# Side-chain changes in a minibinder against a Crp/Fnr family regulator

The target was a bacterial Crp/Fnr family transcriptional regulator.

Target sequence: MPDGKRLRSLFHSLSESRQQALLDFAEFLAGKESADRAVAPPAEPLPIPRPAQENVVKAIQRLMQTYPMLDRNRIFHEASGQMTRHLVHGVAAAEAIDELERIFARQYQQHLESLTKDIEAS

Starting binder sequence: SRPERELAAFVTNLEATVEELKADAKGNEALQRQYQRDLDEVKKLAREKGSLQAAKRAFFDAMQQ

All structures and binding effects described here were predicted by a model, and none was measured in an experiment.

## F10Y+R57E

Per the model, F10Y+R57E probably impaired recognition of the target severely compared with the baseline (the best design so far, here the starting sequence). Binder F10, in helix 1, had rested against target L87 and V88. Binder R57, in helix 3, had hydrogen-bonded to target N73 and leaned on target F76.

The changes added a hydroxyl at a hydrophobic contact and reversed a charge. This design could not be placed reliably on the target, so neither change could be singled out, and the baseline stayed.

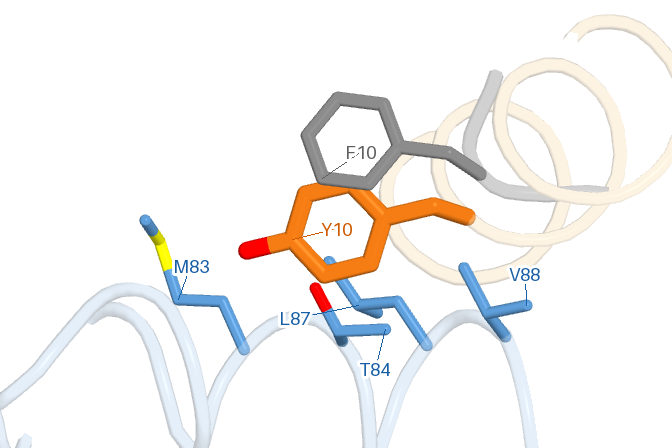
F10Y overlaid on the earlier pose, with the old side chain in gray, the new one in orange, and target M83, T84, L87 and V88 in blue. Dashes in these pictures mark polar contacts in a single prediction; the text goes by what most predictions agree on, which may be fewer bonds.

## E6F+L14I

On this prediction, E6F+L14I made binding much weaker. Both positions lay in helix 1, where binder E6 had touched target V88 and binder L14 had only grazed target L87. Phenylalanine replaced a charge with a bulky ring, while isoleucine brought branching close to the backbone, which helices accommodate less readily. Either might have disturbed the fit, but there was no dependable complex to inspect. The pair was dropped.

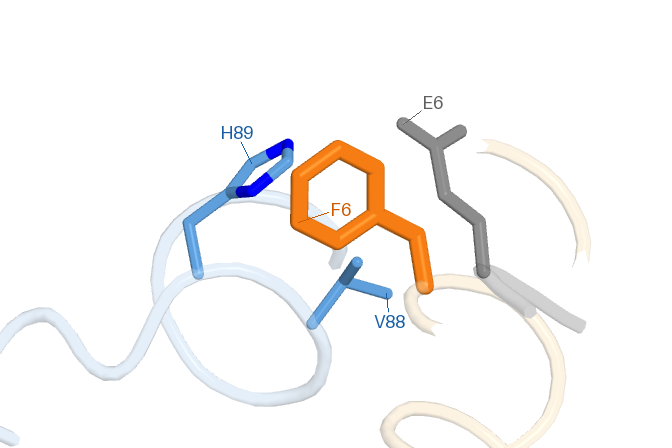
E6F overlaid on the earlier pose, beside target V88 and H89.

## R57K+M63Y

The forecast was that R57K+M63Y, if tested, should come out far behind the baseline. Binder M63, in helix 3, had nestled against target V57, I60 and Q61, with its backbone hydrogen-bonded to that glutamine. A rigid tyrosine may have fitted poorly where flexible methionine had sat. Lysine kept the charge at binder position 57 but offered a different head group to target N73. With no trustworthy pose, the effects could not be separated, and neither change was kept.

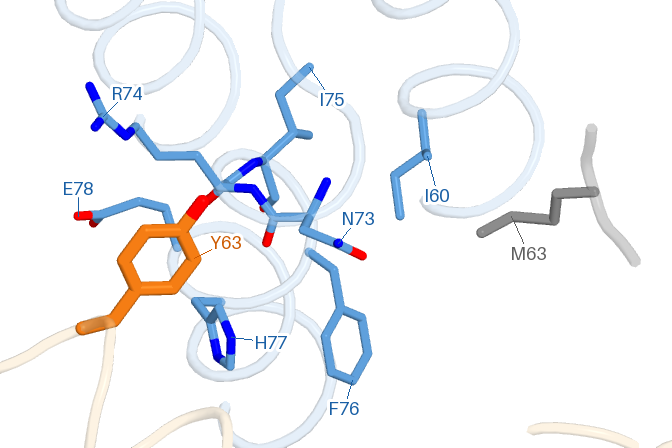
M63Y overlaid on the earlier pose, with target residues including I60, N73, I75 and F76.

## E6P

Following E6P, predicted binding to the target was reduced. The binder's glutamate had lain against target V88, which proline hardly reached. Proline also lacks a backbone NH and restricts helix geometry, so the cost may have come from the thinner contact, from strain near the start of helix 1, or both. E6 stayed.

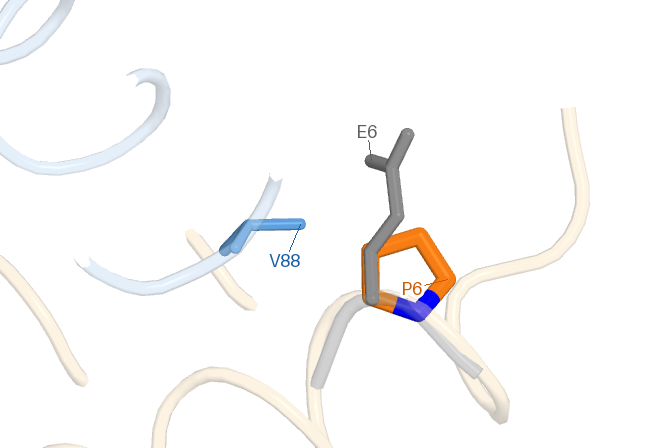
E6P near target V88, with the old binder overlaid on the new pose.

## N13L

The N13L design underperformed the baseline by a wide margin in the prediction. Binder N13, in helix 1, had contacted target L87 and hydrogen-bonded to its backbone, whereas the leucine variant found no convincing placement. A plausible reading was that a larger, purely hydrophobic side chain sat badly beside polar backbone atoms, although this did not establish that the hydrogen bond itself was required. The change was discarded.

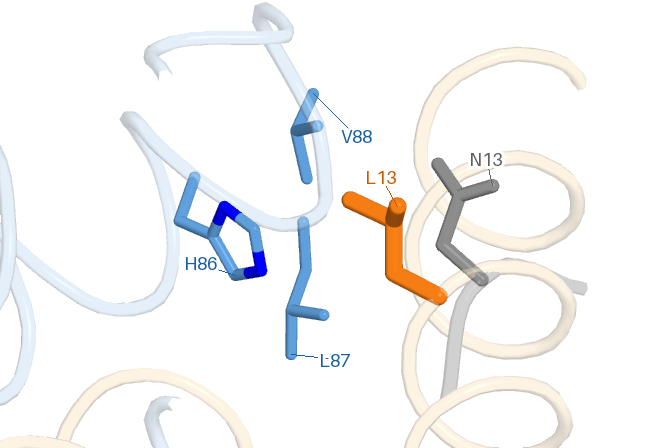
N13L overlaid on the earlier pose, next to target H86, L87 and V88.

## F60W

Under F60W, the modelled affinity of this binder moved upward. Binder F60, in helix 3, had occupied a hydrophobic patch formed by target I60, M64, I75 and F76. Tryptophan kept those contacts, extended to target R72 and A79, and hydrogen-bonded to the backbone of that arginine.

The larger ring probably filled the patch more completely, outweighing the loss of a hydrogen bond between binder K56 and target S80. This design became the baseline.

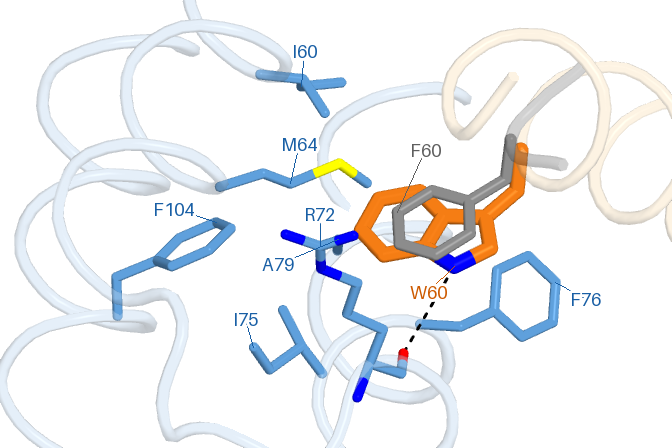
F60W among target I60, M64, R72, I75, F76, A79 and F104.

## W60T+M63F

Per the model, W60T+M63F probably did great damage to recognition of the target. Binder W60 had spanned the hydrophobic patch, with binder M63 alongside on target V57 and I60. Threonine was much too small to cover the same surface, and phenylalanine was stiffer than the methionine it replaced. Losing the indole was a reasonable suspect, but the changes came together and yielded no reliable complex. Both were rejected.

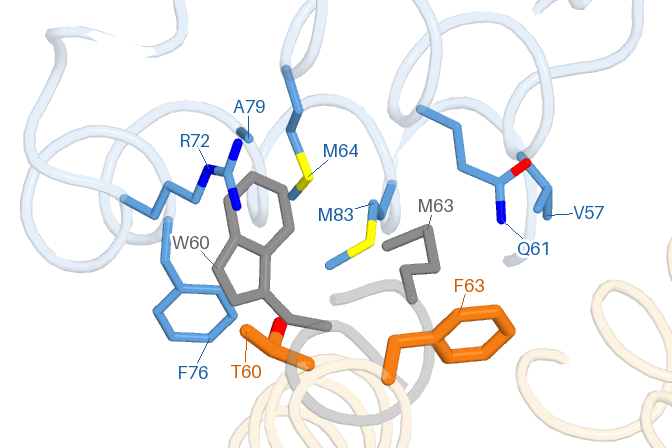
W60T+M63F overlaid on the earlier pose, with target V57, Q61, M64, R72, F76, A79 and M83.

## L45V+K56L

On this prediction, L45V+K56L made binding stronger. Binder K56, in helix 3, had touched target F76, S80 and M83 and hydrogen-bonded to target T84 and the S80 backbone. Leucine gave up the polar interactions and kept target F76 and M83. Binder position 45, in helix 2, made no consistent target contact with either side chain.

Elsewhere, binder W60 gained target M83 and binder L21 gained target N55, while binder F10 lost target V88. Leucine may have suited its greasy neighbors better than a charged lysine, though a contribution from L45V could not be excluded. Both changes were carried forward.

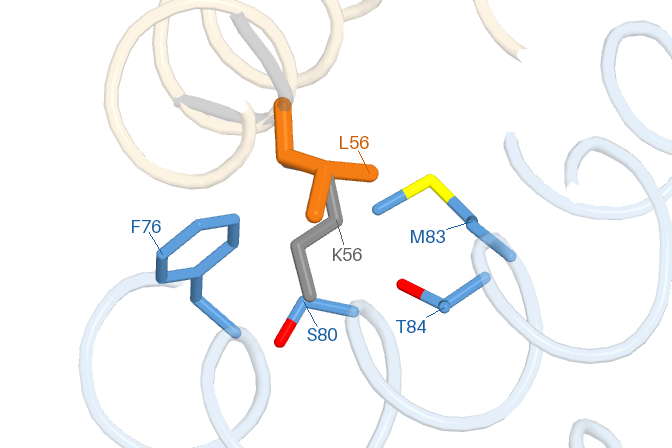
K56L with target F76, S80, M83 and T84.

## A9Y

If tested, A9Y would be expected to come out level with the baseline. Binder A9, in helix 1, had only brushed target L87 and V88, and tyrosine made fuller contact with the valine. That contact brought no clear benefit, perhaps because it lay at the rim of the interface, where much of a ring can remain in water. Alanine was retained.

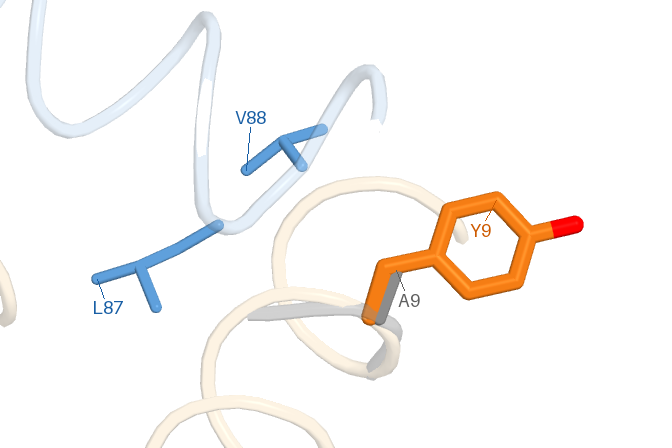
A9Y beside target L87 and V88.

## R57E

Following R57E, computed binding to the target was essentially unaltered. Glutamate lost the binder arginine's hydrogen bond to target N73 but still lay against target F76, suggesting that neither that bond nor the positive charge mattered much. This also cast suspicion on F10Y in the earlier F10Y+R57E design, although the baseline had changed in between. R57 stayed.

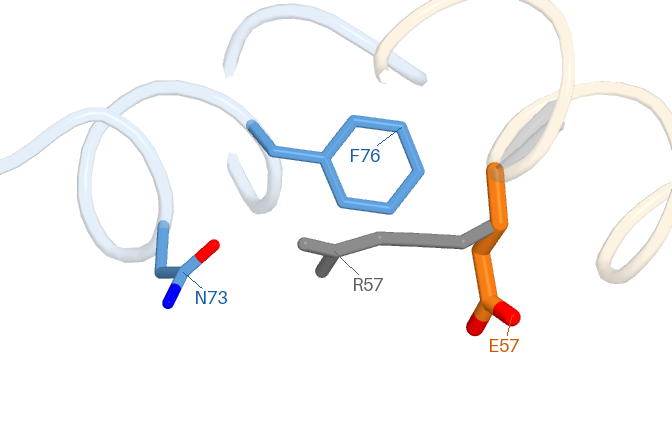
R57E with target N73 and F76.

## W60V

Set against the baseline, W60V underperformed it heavily in the model. Binder W60 had reached target I60, M64, R72, I75, F76, A79 and M83, and of these valine retained only F76. Hydrophobic character alone was apparently insufficient, and the side chain probably needed the size to cover the patch. Tryptophan was kept.

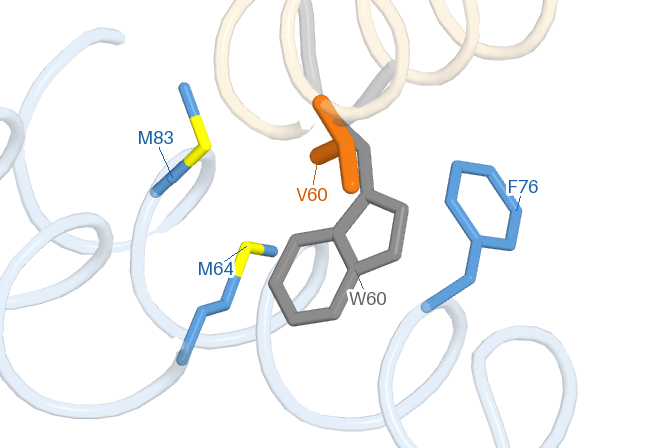
W60V with target M64, F76 and M83, the old binder overlaid on the new pose.

## Q64L

Under Q64L, the predicted affinity hardly moved. Binder Q64, near the end of helix 3, had rested on target M64 and R72, whereas leucine contacted target V57 and I60. Binder M63 lost its hold on those same residues, and binder L21 lost target N55. The new contacts thus seemed to replace existing ones with no net gain, and the change was not adopted.

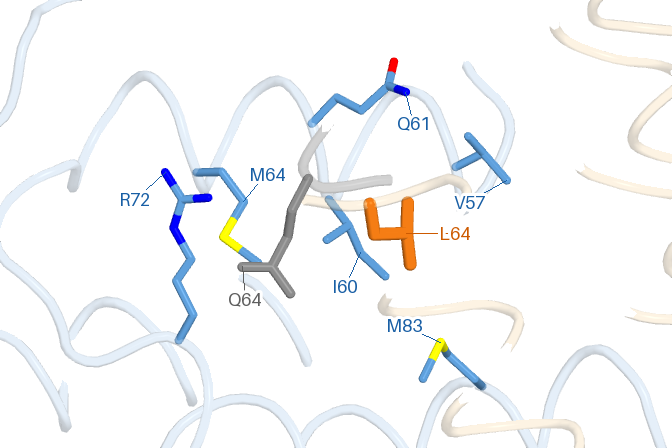
Q64L with target V57, I60, Q61, M64, R72 and M83.

## T17I

Per the model, T17I probably left recognition of the target intact. In this baseline, binder T17 in helix 1 touched target N55. Isoleucine, similarly branched but larger and nonpolar, kept that contact and added target V57, while binder L21 slipped off target N55. The gain and loss may have roughly cancelled, and threonine remained.

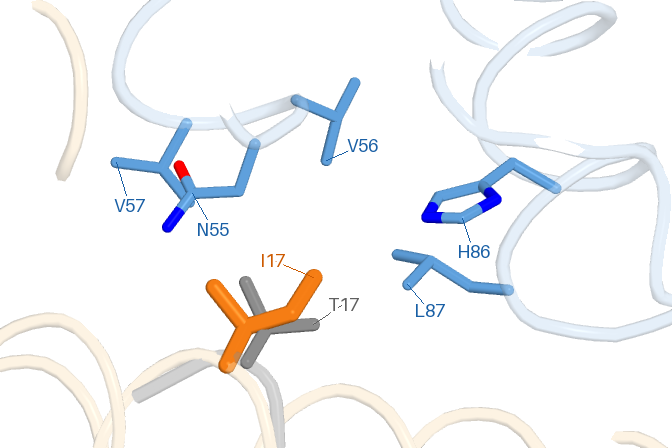
T17I near target N55, V56, V57, H86 and L87.

## F59L

On this prediction, F59L made binding stronger. Binder F59, in helix 3, had contacted target V57 and M83. Leucine kept only the methionine, which binder M63 now reached as well. The smaller side chain may have let its neighbors settle more closely around target M83, but the contacts did not fully explain the gain. F59L joined the baseline.

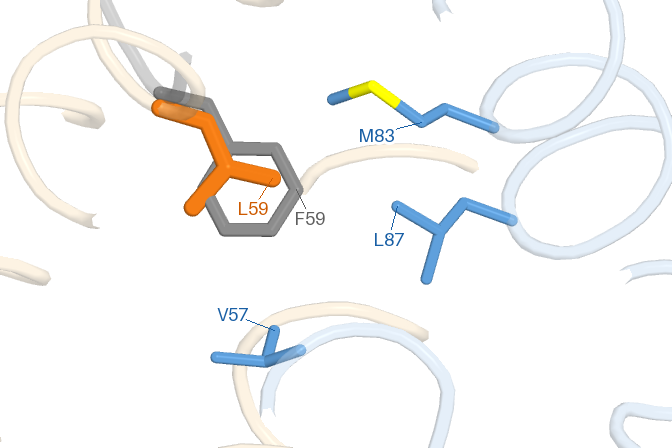
F59L with target V57, M83 and L87.

## P3A

In a test, P3A would be predicted to finish about even with the baseline. Binder position 3 lay at the beginning of helix 1, and neither proline nor alanine made lasting contact with the target. Both residues are usually comfortable in a helix's first turn, which may explain the indifference. P3 was left in place.

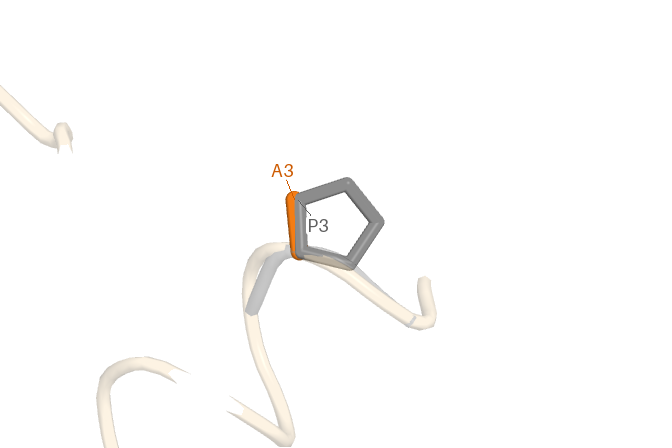
P3A with the old binder overlaid on the new pose and no target residue near enough to draw.

## T17I+R57K

Following T17I+R57K, modelled binding was about the same. Binder T17 already touched target N55 and V57 in this baseline, so isoleucine added no new partner. Lysine at binder position 57 kept target F76 but lost the hydrogen bond to target N73, and binder M63 lost target M83. The result agreed with the tolerance seen for T17I and R57E separately, and neither change was carried forward.

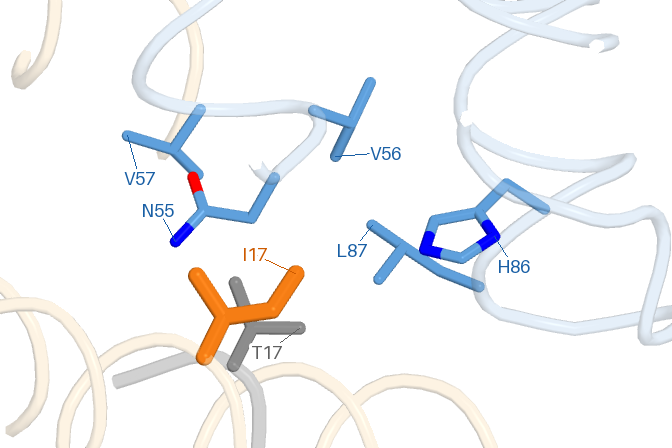
T17I from the paired change, with target N55, V56, V57, H86 and L87.

## W60M

In predicted standing, W60M fell far below the baseline. Methionine still reached target I60, M64 and F76, but lost target R72, I75, A79 and M83. It covered more of the patch than valine had, yet a slim, flexible chain seemed a poor substitute for a broad, rigid ring. The binder kept W60.

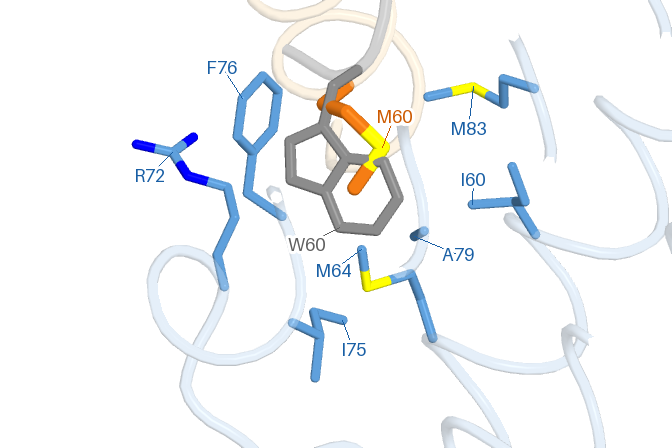
W60M among target I60, M64, R72, I75, F76, A79 and M83.

## N13D

Under N13D, the computed affinity stayed roughly where it was. Aspartate remained against target L87 but lost the hydrogen bond to its backbone, so that bond appeared dispensable here. Taken with N13L, this suggested that binder position 13 favored a small polar side chain of asparagine's shape, with the caveat that the two designs had different baselines. N13 was retained.

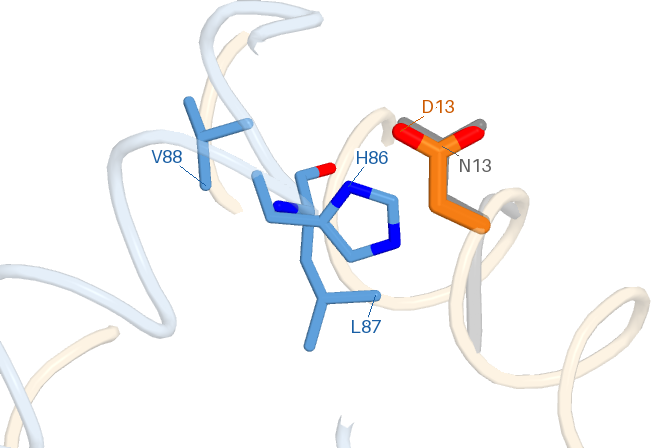
N13D beside target H86, L87 and V88.

## Q53R

Per the model, Q53R probably left recognition of the target much as it was. Binder Q53, in helix 3, had only skimmed target F76 and S80, and the longer arginine formed a hydrogen bond to target H77. Peripheral hydrogen bonds compete with water and tie down a flexible side chain, which may be why this one added little. The baseline was unchanged.

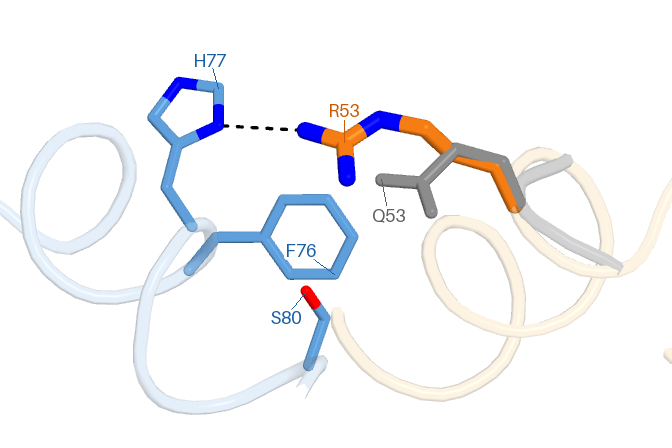
Q53R with target F76, H77 and S80.

## The best design and what the predictions favored

The best design overall carried L45V+K56L+F59L+F60W. Its predicted binding was far better than that of the starting sequence, and its interface was modelled with confidence.

Final binder sequence: SRPERELAAFVTNLEATVEELKADAKGNEALQRQYQRDLDEVKKVAREKGSLQAALRALWDAMQQ

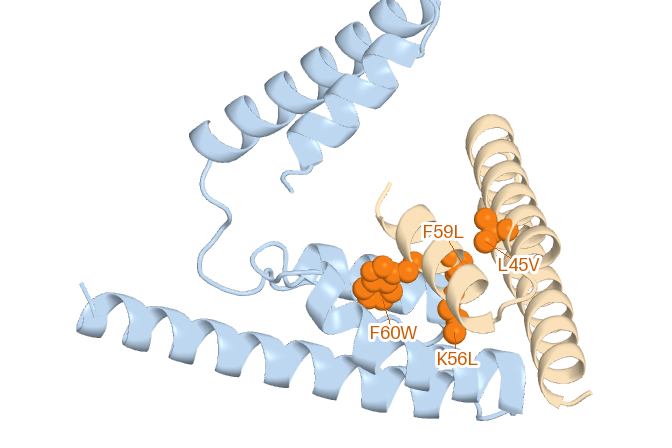
The whole final complex, with the target in pale blue, the binder in pale orange and the side chains that differ from the start as orange spheres.

Above all, the predictions favored a large aromatic side chain at binder position 60, covering target I60, M64, R72, I75, F76, A79 and M83. Tryptophan beat phenylalanine, while valine and methionine fell far short. Around it, they favored aliphatic side chains: leucine at binder position 59 against target M83, and leucine at 56 against target F76 and M83, though K56L was only assessed together with L45V. Binder M63 covered target V57, I60, Q61 and M83, and aromatic replacements there appeared only in paired changes that fared very badly.

On helix 1, the predictions favored a small polar residue, asparagine or aspartate, at binder position 13 beside target L87. Binder F10 also rested on that leucine, and binder E6 on target V88. The final model included a hydrogen bond from binder E20 to target N55, a salt bridge from binder D24 to target K58, and packing by binder L21 and L52, but no change probed their value.

Binder positions 3, 9, 17, 53, 57 and 64 each tolerated a single change without gaining from it, so an extra contact there was no guarantee of better predicted binding. The changes to avoid, according to the model, were a smaller side chain at 60, leucine at 13 and proline at 6.